Student: The target is a CENP-V/GFA domain-containing protein from Pseudomonas: MLKGSCLCGAVTYEVDTSLEKAIHCHCSMCRKAHGAAFATYTTVSKKSFRFTTGEADVAAYRSSPEVVRTFCRRCGSNLQFLRDGRDTLGLALGSLDSALGALPVDEIFTEAQPSWYQAPVRHG
The starting antibody Fv is: VH: QVQLVQSGAEVKKPGSSVKVSCKASGYTFTDYTISWVRQAPGQGLEYLGIINPEYGQTNYNEKFKGRVTITADKSTSTAYMELSSLRSEDTAVYYCARLSSDRFVIGYEASVWGQGTMVTVSS VL: DVVMTQSPLSLPVTLGQPASISCRSSQSLRDSLFGDTLYWFQQRPGQSPRRLIYEASKRDSGVPDRFSGSGSGTDFTLKISRVEAEDVGVYYCMQDLYGHKTFGQGTKLEIK

Co-folded model of the target and the binder:
Amino acid sequence: MLKGSCLCGAVTYEVDTSLEKAIHCHCSMCRKAHGAAFATYTTVSKKSFRFTTGEADVAAYRSSPEVVRTFCRRCGSNLQFLRDGRDTLGLALGSLDSALGALPVDEIFTEAQPSWYQAPVRHG
Amino acid sequence: QVQLVQSGAEVKKPGSSVKVSCKASGYTFTDYTISWVRQAPGQGLEYLGIINPEYGQTNYNEKFKGRVTITADKSTSTAYMELSSLRSEDTAVYYCARLSSDRFVIGYEASVWGQGTMVTVSS
Amino acid sequence: DVVMTQSPLSLPVTLGQPASISCRSSQSLRDSLFGDTLYWFQQRPGQSPRRLIYEASKRDSGVPDRFSGSGSGTDFTLKISRVEAEDVGVYYCMQDLYGHKTFGQGTKLEIK
Repeated sequence: MLKGSCLCGAVTYEVDTSLEKAIHCHCSMCRKAHGAAFATYTTVSKKSFRFTTGEADVAAYRSSPEVVRTFCRRCGSNLQFLRDGRDTLGLALGSLDSALGALPVDEIFTEAQPSWYQAPVRHG
Repeated sequence: QVQLVQSGAEVKKPGSSVKVSCKASGYTFTDYTISWVRQAPGQGLEYLGIINPEYGQTNYNEKFKGRVTITADKSTSTAYMELSSLRSEDTAVYYCARLSSDRFVIGYEASVWGQGTMVTVSS
Repeated sequence: DVVMTQSPLSLPVTLGQPASISCRSSQSLRDSLFGDTLYWFQQRPGQSPRRLIYEASKRDSGVPDRFSGSGSGTDFTLKISRVEAEDVGVYYCMQDLYGHKTFGQGTKLEIK
């Protein structure tokens, strides 16, 4: 059982599944929604996800005809990326409180990276 | 009972426009998208575009961009598809469809389709 | 645009026998978040289409379990384990990668 929350703690959730990968989305809408160089998601079955507290404070923004983005209306923390008609959702991975081991990373829409972005160099 | 009921058949001249209506009932109109799909006689299905009625967001098949306009009237729970600059190859049955599930339900709800509207373009 | 190619285009089948329809895309349909973005529709004679399979392999509500979808990436298959008279019609695959929907040409299933 994995647990997560928004920044202010008003919204909490549980995920009853293992997580397989992290996905960095560099598209302009994800960058704007998260105020970042990219958004980081993980795929979660909708049936394995439930809000545990504060569901009434979850706001939704329909960013395109079939895409909804949820966030805490009190603090602005992004929670879910939902596409109509799918059994899975994109969980905003930064909202997860439970500890994880390293996840493999998949990058999408890298052609839309902002001009100021430079991937970090790791020094071992 | 979820239903999509379309306007009746139309006969149009080349170069004119057609506007097909799709009236929704039995569900909250603004909670679901409406897609438009056509089928020329004896041919397969061809996607035209989609609208989310809540805020009017649309996405169109690029083949029809500039000729197709999809709108929605929340007060009447009715979606519209208008195709301009008609040609003989636009002769087809035009369907509206609710293809997406409710955003809170896993996507296994049955699709809902209108009965189809025959549009004939002849000179 | 993603081009969807079905085979065969015409499929005569004996009642009670299996049927198999192939669908191939011009590019991978794998969405990193949502998996394979492929759908199957059935259109019975004189009727509007209906969805049978979503996300390559999952059956819509009310679809009999004799229908199954499989495949990934660019190659997908719809199977009917035992064809019944009500299965006559045209079957379409559709891709929905990033919301840009396109259909295959259709496969007409007939009882011989």

Tutor: All structures and binding effects here are a model's predictions, plausible guesses rather than measurements.

Student: Numbering each chain sequentially, with H: for heavy, L: for light and no prefix for the target, what does H:Q57N + H:S100G + H:R103P + L:S32Y do?

Tutor: Predicted binding is reduced, so the start remains the incumbent. Originally, H:Q57 hydrogen-bonds to the R62 backbone, H:S100 to E66 and L:S32 to D106, while H:R103 has no steady partner. The variant cannot be placed reliably, and no single edit can be blamed.

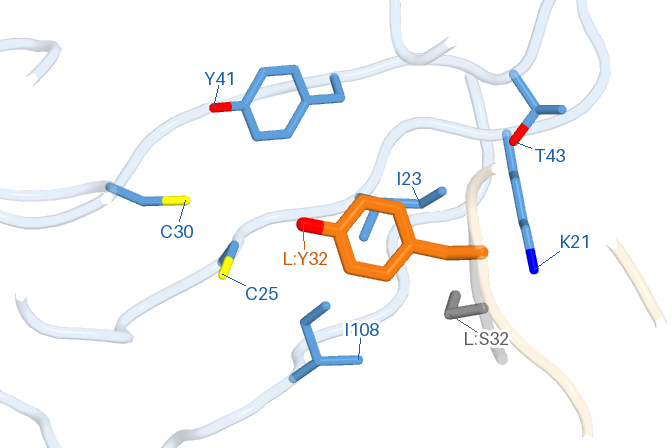
L:S32Y overlaid on the earlier pose near K21, I23 and I108, with the old side chain gray, the new orange and target residues blue. Each close-up shows one of several predicted models, with close polar atoms joined by dashes; a bond that most other predictions lack is treated as absent in the text.

Student: What about H:N52H?

Tutor: It is expected to help, and becomes the incumbent. Both residues lie against R62 and P65, but histidine trades a hydrogen bond to the P65 backbone for one to R62. Its ring may suit this spot by combining packing with polarity. Elsewhere, H:R103 reaches V68, and the H:G107 and G85 backbones bond.

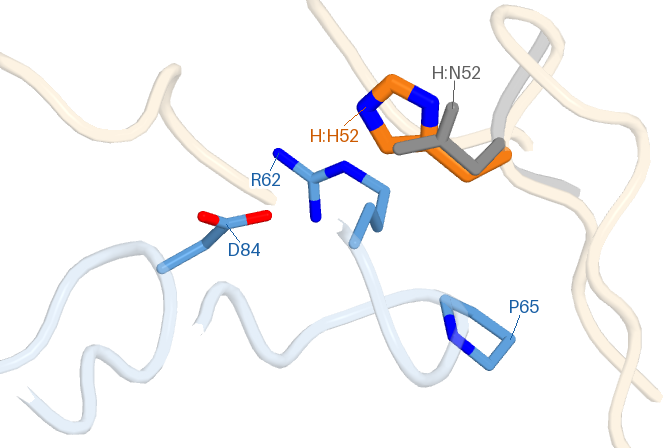
H:N52H beside R62, P65 and D84.

Student: And L:D96N?

Tutor: The predicted effect is negative. Aspartate forms salt bridges with R83 and R86, whereas neutral asparagine only grazes E66 and R86. Those bridges probably outweigh any repulsion from nearby E66.

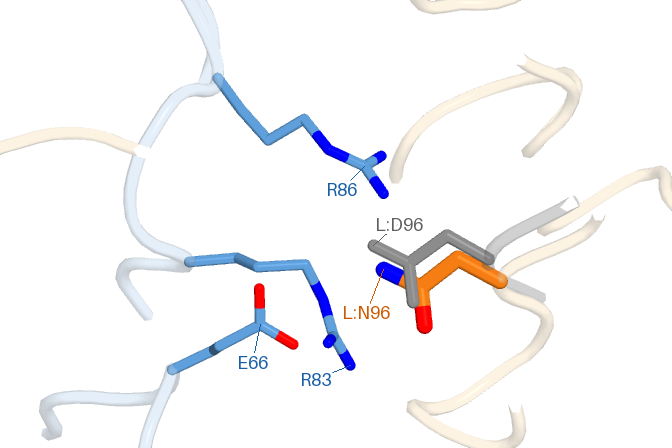
L:D96N with E66, R83 and R86.

Student: How does H:R103A + H:G107E + H:Y108I + L:S32E fare?

Tutor: It is far less likely to bind, by the model, and finds no dependable pose. In the incumbent, these heavy-chain residues contact V68, G85, R86 and D87. Glutamate at L:32 might repel D106, the serine's partner, but its effect is not isolated.

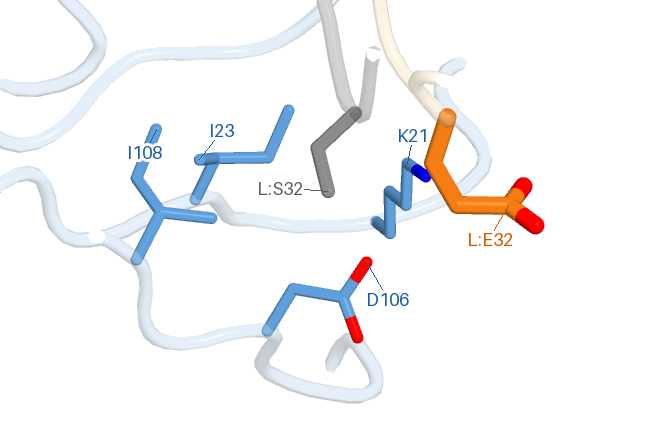
L:S32E overlaid on the earlier pose near K21, I23 and D106.

Student: What does L:S32Y do alone?

Tutor: Predicted binding is improved, and the edit is kept. This CDR-L1 position gives up hydrogen bonds to K21 and D106, but now rests against I108 as well as I23. An aromatic ring plausibly covers these hydrophobic side chains better than serine can. A losing combination can therefore contain a useful edit.

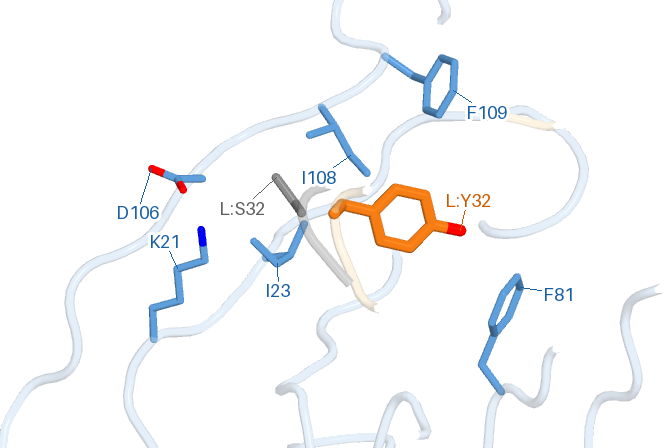
L:S32Y among I23, D106 and I108.

Student: What about H:R103A + H:A110P + L:Y32H + L:H100P?

Tutor: That is expected to hurt badly. It replaces the residues touching V68, I23 and I108, and leaves the pose uncertain. H:A110 and L:H100 have no steady target contact, though prolines there could distort their loops.

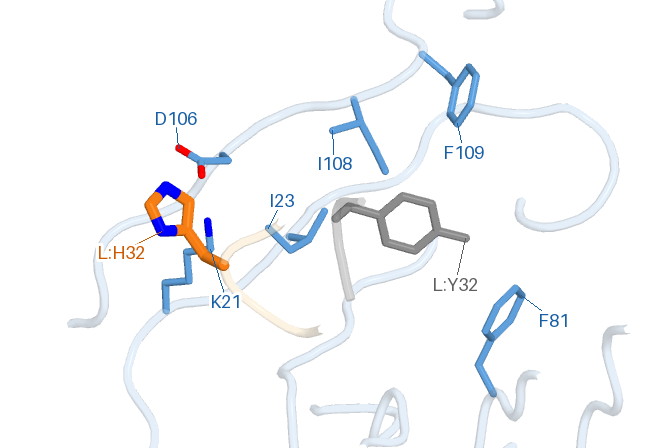
L:Y32H overlaid on the earlier pose near I23, D106 and I108.

Student: And H:G107T + L:L33T + L:F34Y + L:E55N?

Tutor: Predicted binding is sharply reduced, with no trustworthy placement. In the incumbent, H:G107 bonds to G85, L:E55 pairs with R86, and L:L33 and L:F34 nestle against a patch including Y41, F81 and L89. Added polarity may suit that patch poorly, although the edits cannot be separated.

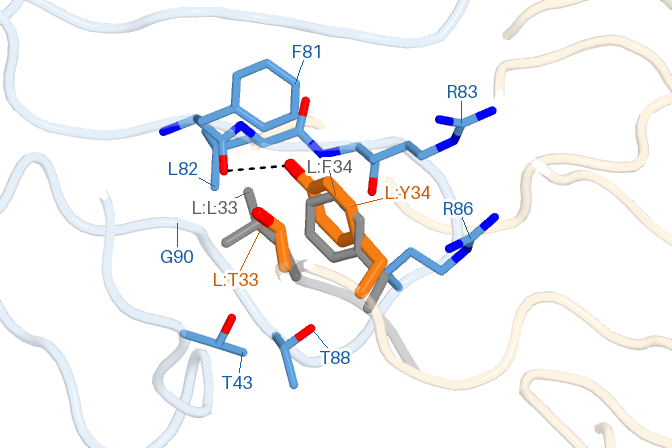
L:L33T + L:F34Y near T43, F81, R83 and T88.

Student: What happens with H:R103A + L:Y32H + L:G99D + L:H100P?

Tutor: It is predicted to be harmful. H:A103 gains backbone hydrogen bonds to K46 and D84, and L:H32 bonds to D106 while still touching both isoleucines. However, H:I106 leaves K46 and D87, and H:G107 loses G85. Neither L:D99 nor L:P100 engages the target steadily. These mixed changes do not identify a cause.

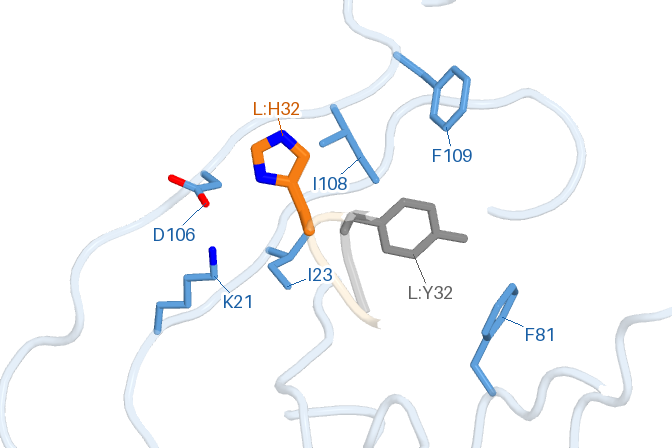
L:Y32H beside I23, D106 and I108.

Student: How about H:T58S + H:I106L + L:Y54I + L:K101D?

Tutor: The predicted effect is strongly negative, and no convincing pose emerges. L:K101 forms a salt bridge with E66, so aspartate could turn attraction into repulsion. Reshaping H:I106, which leans on K46 and D87, may also matter. The other positions have little or no contact beforehand.

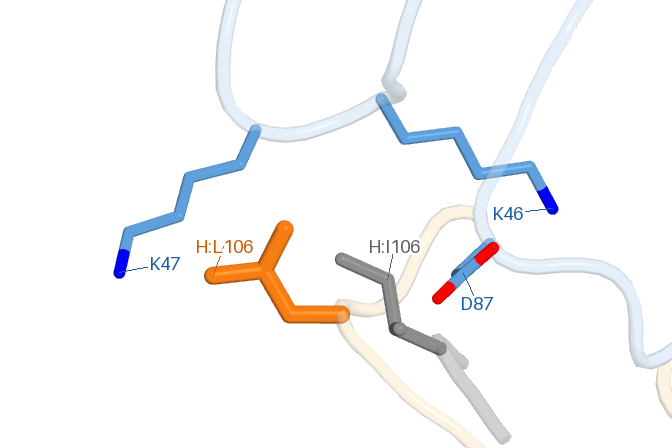
H:I106L near K46, K47 and D87.

Student: What does H:R103A do by itself?

Tutor: It is expected to hurt greatly. Arginine in this CDR-H3 position lies against V68, while the shorter alanine holds no steady contact. The pose shifts, and H:Y108 and L:E55 lose their bonds to R86. Since alanine does reach the target in an earlier combination, its effect probably depends on the surrounding loops.

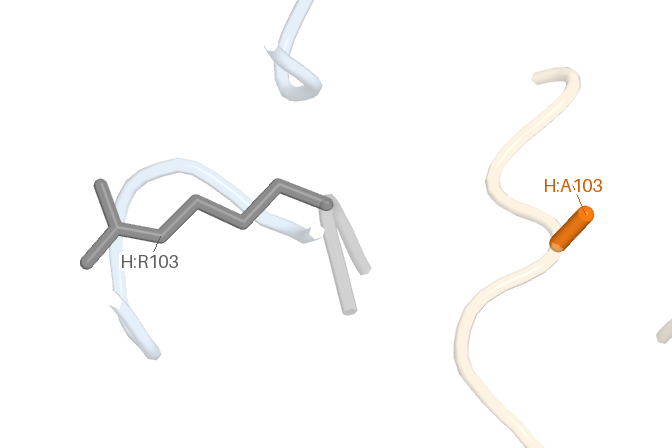
H:R103A with the old binder overlaid on the new pose and no target residue close enough to draw.

Student: And H:H52L + H:V105H + L:F34Q + L:Y54F?

Tutor: By the model, this variant is much less likely to bind. H:L52 cannot keep the hydrogen bond to R62. L:Q34 bonds to R83 and R86 but abandons F81, T88 and L89, and the pose moves. The other edited positions contact little before or after. Lost aromatic packing is one plausible contributor.

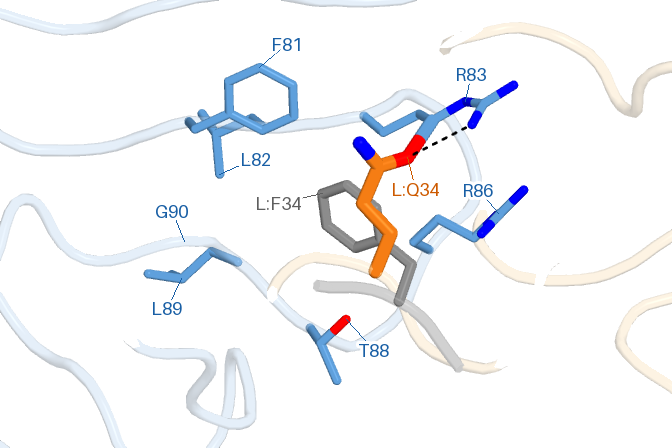
L:F34Q among F81, R83, R86 and L89.

Student: What about L:Y54N?

Tutor: Predicted binding is essentially unchanged, so the incumbent stays. Neither residue at this framework position holds the target steadily, and gains and losses elsewhere may cancel.

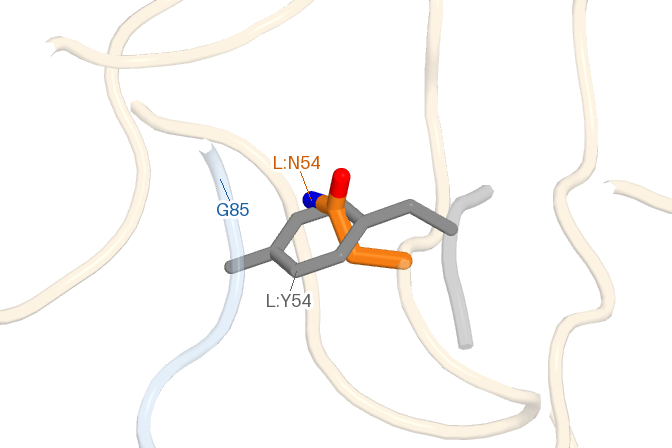
L:Y54N near G85.

Student: How does L:Y32R fare?

Tutor: It is predicted to be very harmful. Arginine gains a salt bridge with D106 and keeps I108, but loses I23. L:L33 also leaves G90, and H:Y108 loses its bond to R86. The charge pair apparently cannot replace the ring's fit.

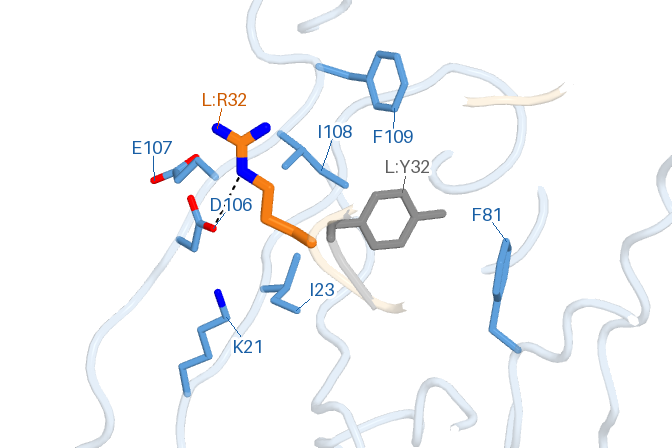
L:Y32R beside I23, D106 and I108.

Student: And H:D102P + H:R103A + H:V105K + H:G107T?

Tutor: Predicted binding is improved, making this the incumbent. H:A103 keeps the V68 contact and adds backbone hydrogen bonds to K46 and D84. H:T107 loses glycine's backbone bond to G85, but H:S101 makes one, and H:F104 reaches V68. H:P102 and H:K105, like their predecessors, only brush the target. CDR-H3 seems to settle differently, perhaps stiffened by proline, but the credit belongs to the combination.

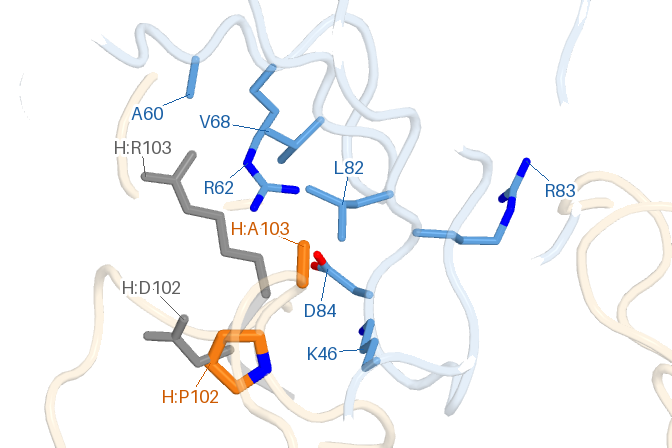
H:D102P + H:R103A near K46, V68 and D84.

Student: Which design is best overall?

Tutor: That one, with predicted binding greatly improved over the start. It carries H:N52H + H:D102P + H:R103A + H:V105K + H:G107T + L:S32Y: VH: QVQLVQSGAEVKKPGSSVKVSCKASGYTFTDYTISWVRQAPGQGLEYLGIIHPEYGQTNYNEKFKGRVTITADKSTSTAYMELSSLRSEDTAVYYCARLSSPAFKITYEASVWGQGTMVTVSS VL: DVVMTQSPLSLPVTLGQPASISCRSSQSLRDYLFGDTLYWFQQRPGQSPRRLIYEASKRDSGVPDRFSGSGSGTDFTLKISRVEAEDVGVYYCMQDLYGHKTFGQGTKLEIK

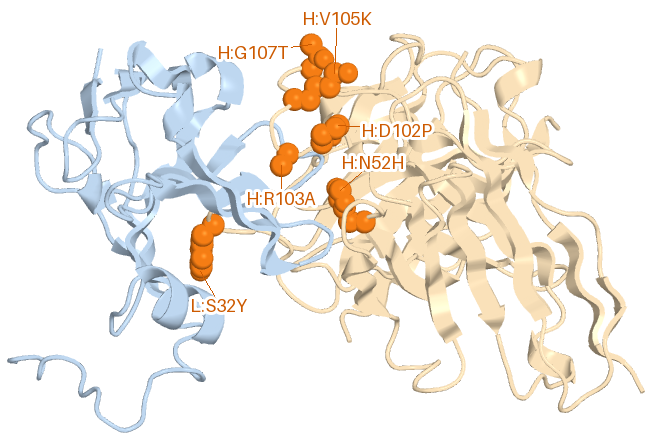
The final complex, with the target pale blue, the binder pale orange and side chains differing from the start as orange spheres.

Student: What does this target want from a binder?

Tutor: The predictions favor hydrophobic packing from CDR-L1: tyrosine at L:32 against I23 and I108, with L:L33 and L:F34 around F81. They also favor histidine at H:52 beside R62 and P65, and an acid at L:96 facing R86. L:K101 pairs with E66, L:K58 with D87, and H:F104 covers V68 and L82, though no variant tests these, L:L33 or L:F34 alone. The CDR-H3 backbone supplies hydrogen bonds to K46, D84 and G85.

The predictions argue against neutralizing L:D96, placing arginine at L:32, or making H:R103A without accompanying loop edits. More tentatively, they discourage polar replacements at L:33 and L:34 and charge reversal at L:101.